User: How can a nanobody grip a site that mixes charged side chains, exposed backbone and bulky aromatic rings, each needing a different kind of partner? The target is a DUF427 domain-containing protein.

Target sequence: MQAIWNDTVIAESDDTVVVEGNHYFPIDSIKKEYFEKTDMTSFCGWKGMANYYSVTVNGKTNKDCAWYYAEPNDAAMKIKDMVAFWNGVEVK

Starting nanobody: QLQLVESGGGLVQAGGSLRLSCTASGSLAAMGWFRQGPGKEREFVAVIDLMGGTTYYVDSVKGRFTISRDNAKNTLYLQMNSLKSEDTAVYYCAAQLRGHIPKQYWGKGTRVTVSS

The two are predicted to dock like this:
């Protein structure tokens, strides 16, 4: 699986976990130089509170386009710290 | 504009059964049930991952409650068996949209009262 923003691969792994139709990428598979943590959060009652990254490639920023669970609930421990994407990040 | 409509709540004797229903529209990634008992915070009950069919339950309802969905009717069910007074709560249907952030959308709730 690859995650692509602004024609650039920002994450790549054969070991993604699929939950609710979202591919969760291992944290060691992301190109961290493109990622910046933000203050955005959202709450999923069974997974817990999601924290967010923005991604910038060649000066083009996709704000809050990736989420992860730093402290997931027990049922979602398998995706702890793994990264999922939305908002125009292509996953293929 | 996601609308969730619960039904099936009511008064039931301890040991009895009740089935809750929730209708929803849209492209959904998950649906579930939460409940809020008197003086308590809203708590997770059950969820179904609509993309893979996997279900998860809070431990206190395992073996007694079953979550299911009728895809043809876009209807979520919660079959509640062996009801206890501690199951008394307002039950809320919840959903997450496909292709969106992991955010819960809520129904208005349906009241379940379990009498001794």

Model: It needs to cover the nonpolar surfaces while leaving polar groups partnered or in water. In the starting model, binder Ala29, Ala30, Asp49 and Met51 gather around the target's Glu20, and binder Phe44, Val47 and Tyr56 meet its Trp46. Binder Ile101 and Pro102 lie against a largely aromatic patch. Numbering is sequential along each chain and follows no antibody scheme. All structures and binding effects here are computed, and only experiments could confirm them.

User: What happens on swapping the binder's proline 102 to glycine?

Model: The mutant is a far poorer predicted binder, so the start remains the running best. Pro102 rests against the target's Trp67 and Tyr69, and its backbone hydrogen-bonds to target Ser42. With glycine, the nanobody cannot be placed reliably. Proline's ring probably supplies both a nonpolar surface and a restrained backbone, and glycine offers neither.

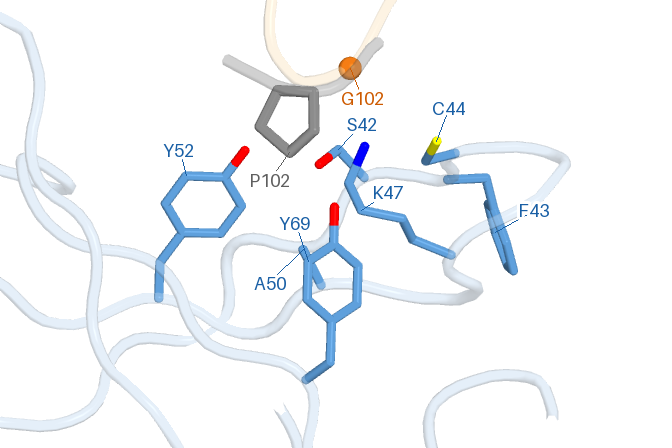
Proline 102 to glycine is shown near target Ser42, Tyr52 and Tyr69, with the old side chain gray, the new residue orange and the target's residues blue. Here and below, any dashes link polar atoms that lie close in one sampled model; the text goes by what most predictions agree on, which may be fewer bonds.

User: And glutamine 104 to aspartate?

Model: This is a predicted gain, and the mutant becomes the running best. Gln104 simply lies against the target's Cys44. Aspartate keeps that contact and hydrogen-bonds to the backbone of target Gly45, while its own backbone bonds with that of target Phe43. Binder Gln96 gives up its hydrogen bonds to target Glu20 and Lys47, but a short hydrogen-bond acceptor beside this stretch of backbone seems worth the trade.

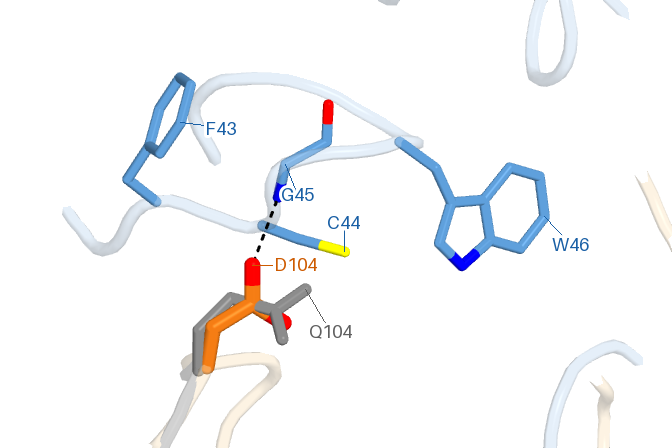
Glutamine 104 to aspartate appears beside target Phe43, Cys44 and Gly45.

User: How does alanine 30 to asparagine fare?

Model: It ranks far lower and is dropped. Ala30 touches the target's Glu20, and asparagine adds a hydrogen bond to it. However, binder Asp49 loses its bond to that glutamate's backbone, and binder Met51 comes away from target Glu20 and Gly21. The larger side chain appears to make its own bond at the expense of its neighbours' fit.

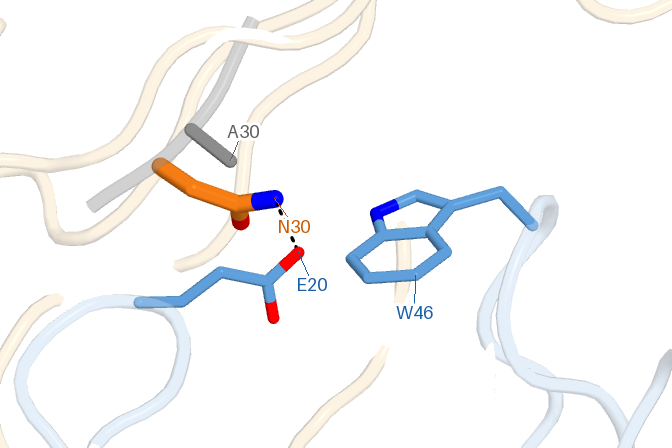
Alanine 30 to asparagine is drawn with target Glu20 and Trp46.

User: What about histidine 100 to serine?

Model: The predicted effect is essentially neutral, and the running best keeps histidine. Either residue only grazes the target's Trp67 and Trp86, which suggests that the histidine ring contributes little to the interface.

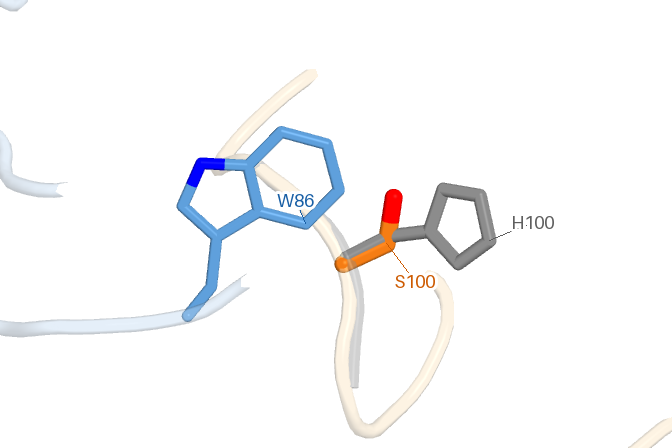
Histidine 100 to serine is shown next to target Trp86.

User: What does aspartate 49 to tyrosine do?

Model: The modelled interface deteriorates sharply, so aspartate stays. Asp49 sits against the target's Glu20 and hydrogen-bonds to its backbone, whereas the mutant has no dependable bound arrangement. A bulky phenol probably cannot reproduce the short reach of the carboxylate and may crowd this target loop.

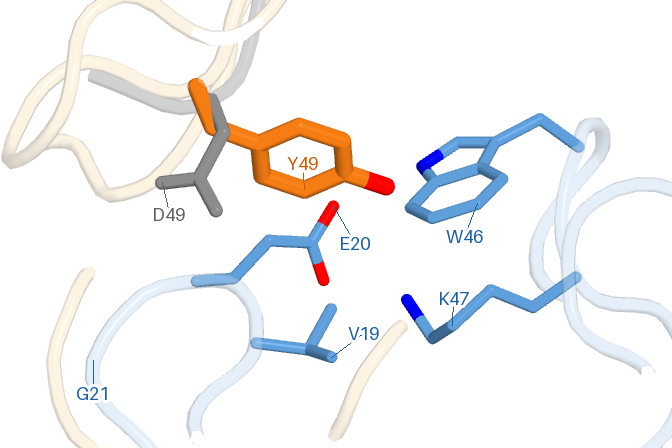
Aspartate 49 to tyrosine is overlaid on the earlier design's pose, near target Val19, Glu20 and Gly21.

User: Suppose the swap is proline 102 to methionine?

Model: That brings a large predicted loss and is not kept. Where proline gives contacts with target Ser42, Trp67 and Tyr69, methionine leaves the whole placement uncertain. Since methionine is also nonpolar, the position seems to depend on proline's shape or rigidity as well.

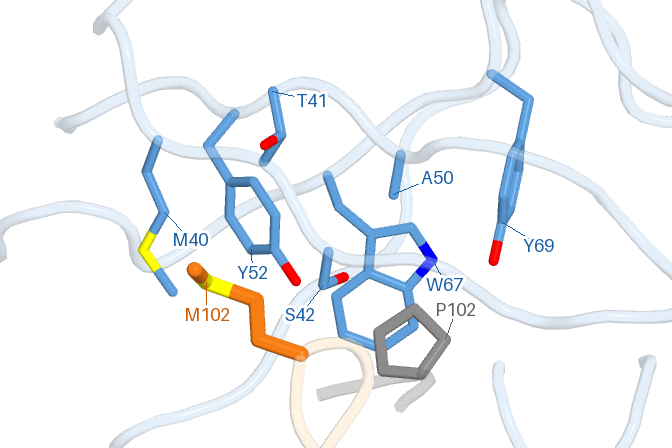
Proline 102 to methionine is superimposed on the earlier design's pose, among target Ser42, Trp67 and Tyr69.

User: And methionine 51 to arginine?

Model: This mutant is a poorer predicted binder, so the running best stands. Met51 spans the target's Glu20 and Gly21, while arginine touches only the glycine. One might expect arginine to pair with the glutamate, but no salt bridge appears. Opposite charges need suitable geometry to pair.

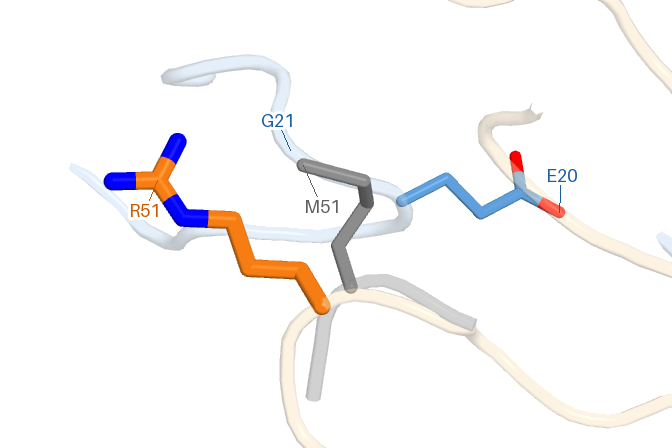
Methionine 51 to arginine appears with target Glu20 and Gly21.

User: How about glutamine 96 to tyrosine?

Model: The modelled interface improves, and Tyr96 joins Asp104 in the running best. Before the swap, Gln96 only skims the target's Glu20, Cys44, Trp46 and Lys47. Tyrosine settles against that cysteine and tryptophan, plausibly because its broad ring fills space that glutamine leaves loose. The gain comes even though binder Asp104 loses its backbone bond with target Phe43.

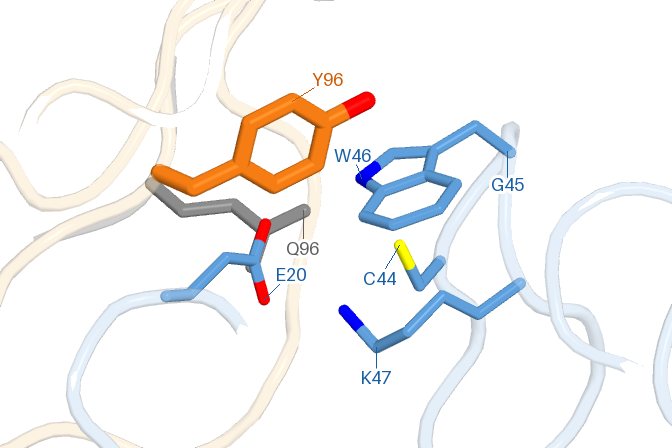
Glutamine 96 to tyrosine is shown among target Glu20, Cys44, Trp46 and Lys47.

User: What follows from alanine 30 to tryptophan?

Model: The predicted effect is strongly negative, and alanine is retained. Its methyl group fits against the target's Glu20, but tryptophan yields no trustworthy model of the complex. Together with the asparagine result, this suggests there is little room here, whether the added bulk is polar or aromatic.

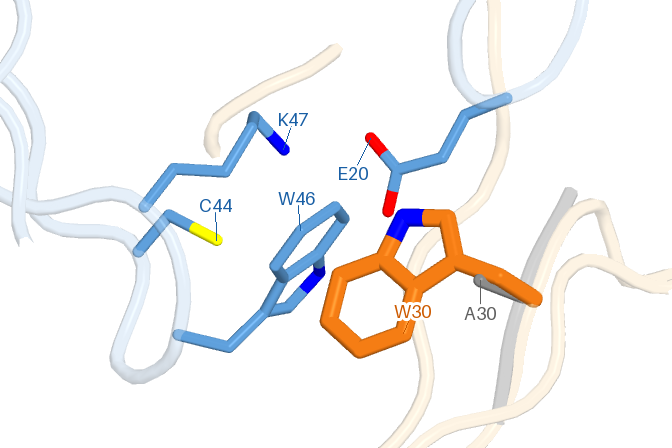
Alanine 30 to tryptophan is placed on the earlier design's pose, beside target Glu20, Trp46 and Lys47.

User: And tyrosine 96 to proline?

Model: The mutant ranks far below the running best, which keeps tyrosine. The ring's contacts with target Cys44 and Trp46 vanish, and proline finds no lasting partner on the target. It probably lacks the reach, and it may also distort the binder's backbone.

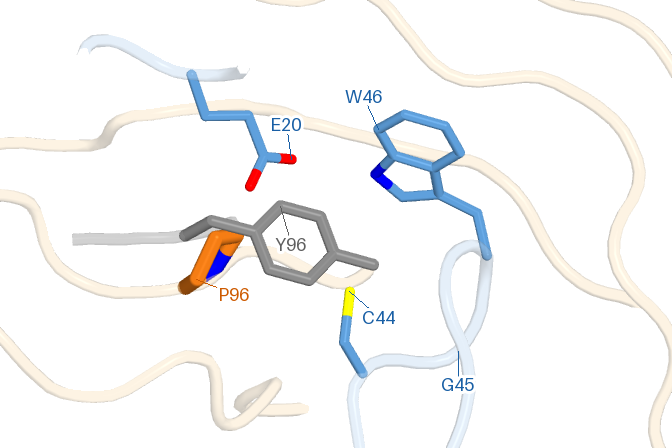
Tyrosine 96 to proline is drawn with target Cys44, Gly45 and Trp46.

User: What does alanine 29 to glycine give?

Model: A large predicted loss results, so alanine stays. Ala29 leans on the target's Glu20, which glycine hardly reaches, and binder Met51 also loses touch with that glutamate. Removing the methyl group may both open a gap and loosen the binder's loop.

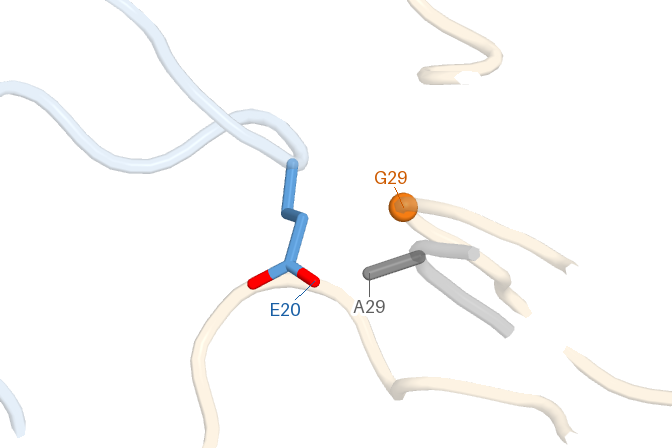
Alanine 29 to glycine appears beside target Glu20.

User: How does glycine 52 to aspartate compare?

Model: It ranks higher and is carried into the running best, alongside Tyr96 and Asp104. Gly52 has no consistent contact with the target, and aspartate only brushes target Val18. The contacts do not explain this gain.

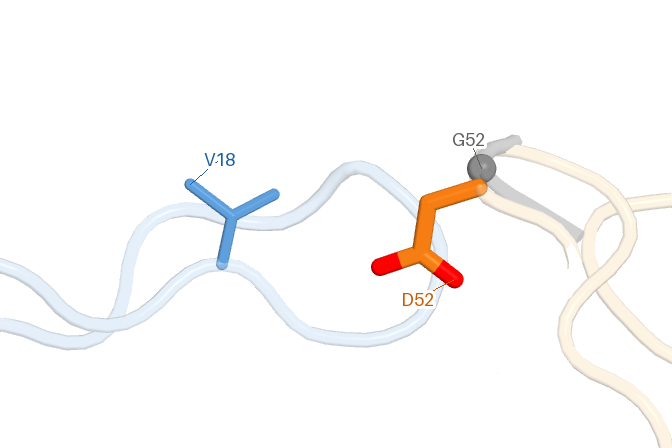
Glycine 52 to aspartate is shown near target Val18.

User: What about isoleucine 101 to leucine?

Model: The predicted effect is negative, and isoleucine remains. Ile101 nestles against the target's Met40, Tyr52 and Trp86. Leucine keeps the aromatic partners but misses the methionine. The two side chains are isomers, so the position of the branch probably decides how well each fits.

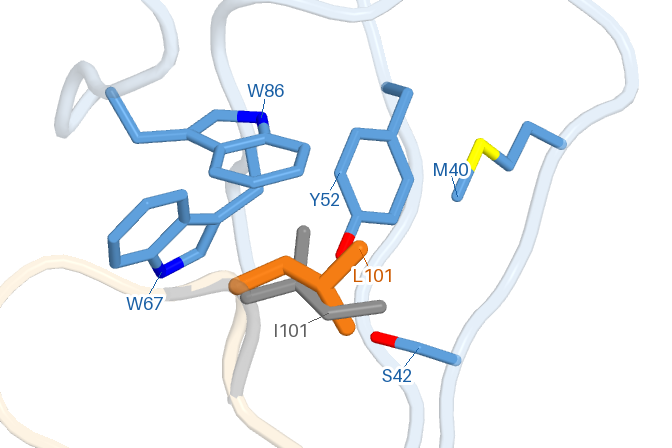
Isoleucine 101 to leucine is drawn among target Met40, Tyr52 and Trp86.

User: And isoleucine 101 to glycine?

Model: This is a much poorer predicted binder and is set aside. Isoleucine's packing gives way to faint contact with target Trp67 and Trp86. Binder Pro102 shifts onto target Ala50 and Tyr52, losing target Tyr69 and its hydrogen bond to target Ser42, while binder Asp104 leaves target Cys44. Isoleucine thus seems to hold its loop in register as well as covering nonpolar surface.

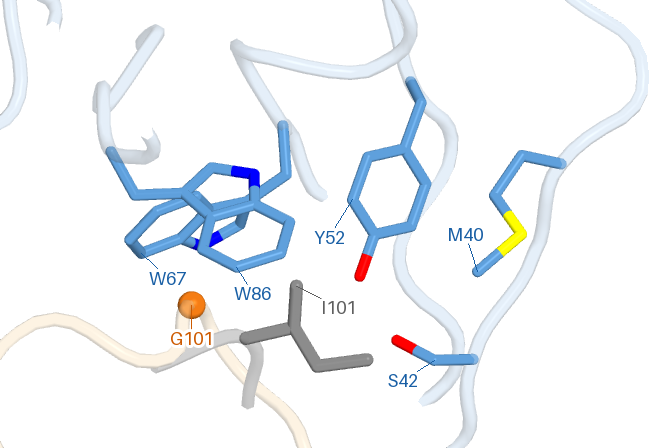
Isoleucine 101 to glycine appears with target Met40, Tyr52, Trp67 and Trp86.

User: What happens with valine 47 to phenylalanine?

Model: The modelled interface deteriorates greatly, so valine is kept. Both residues contact the target's Trp46. In the mutant, binder Tyr96 reaches target Glu20 and binder Asp104 regains its backbone bond with target Phe43, but binder Tyr56 loses a hydrogen bond to target Lys78 that is present in the running best. The larger ring may force a less comfortable fit, though the contacts alone do not account for so large a loss.

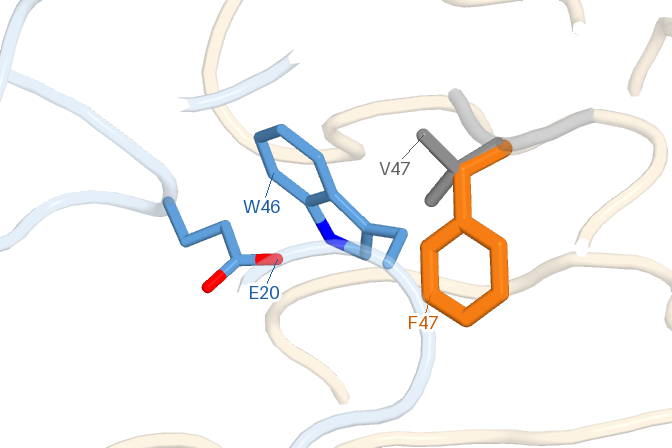
Valine 47 to phenylalanine is shown with target Glu20 and Trp46.

User: And proline 102 to histidine?

Model: This mutant ranks lower, and proline stays. Histidine meets the target's Trp86 in place of its Ser42, Trp67 and Tyr69. Binder Phe44 picks up target Ala75, but packing is lost between binder Asp49 and target Glu20, and between binder Ile101 and target Met40. Histidine costs less than glycine or methionine, perhaps because its ring finds an alternative aromatic partner.

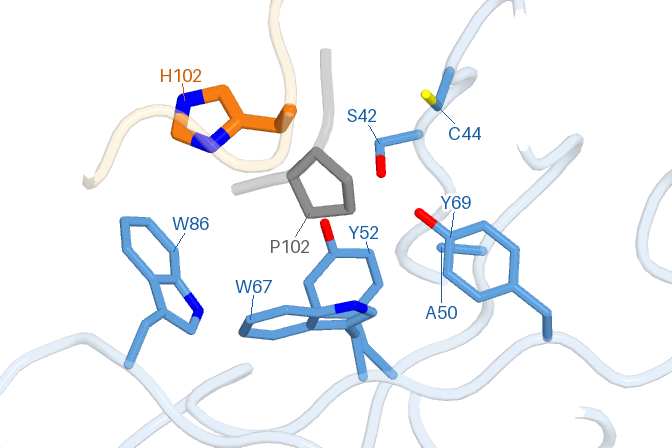
Proline 102 to histidine is drawn among target Ser42, Trp67, Tyr69 and Trp86.

User: Which design ranks highest overall?

Model: The one combining glycine 52 to aspartate, glutamine 96 to tyrosine and glutamine 104 to aspartate. It is a far better predicted binder than the start, and its interface is modelled with confidence.

Its sequence: QLQLVESGGGLVQAGGSLRLSCTASGSLAAMGWFRQGPGKEREFVAVIDLMDGTTYYVDSVKGRFTISRDNAKNTLYLQMNSLKSEDTAVYYCAAYLRGHIPKDYWGKGTRVTVSS

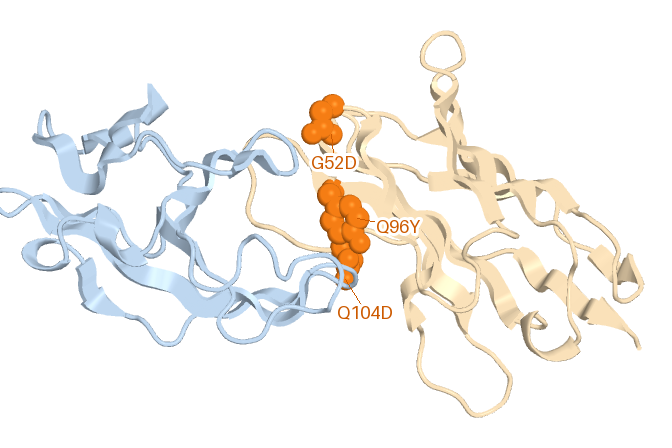
The whole final complex shows the target in pale blue and the binder in pale orange, with side chains that differ from the start as orange spheres.

User: What does this target want from a binder?

Model: The predictions favor a close fit in three areas. At the patch formed by target Met40, Tyr52, Trp67, Tyr69 and Trp86, they prefer the binder's beta-branched Ile101 and rigid Pro102, whose backbone also bonds to target Ser42.

Along target Cys44, Gly45 and Trp46, they favor an aromatic ring at binder position 96, a short hydrogen-bond acceptor at 104 and a compact nonpolar side chain at 47. Binder Phe34, Phe44 and Tyr56 also surround that tryptophan, although no swap tests them.

Around target Glu20, they favor alanines at binder positions 29 and 30, aspartate at 49 to bond with the backbone, and methionine over arginine at 51. At the binder's margins, aspartate is preferred to glycine at 52 for unclear reasons, and position 100 tolerates serine.

The changes to avoid in the binder, on these predictions, are extra bulk at 30, 47 or 49, glycine at 29 or 101, leucine at 101, proline at 96, and replacing Pro102.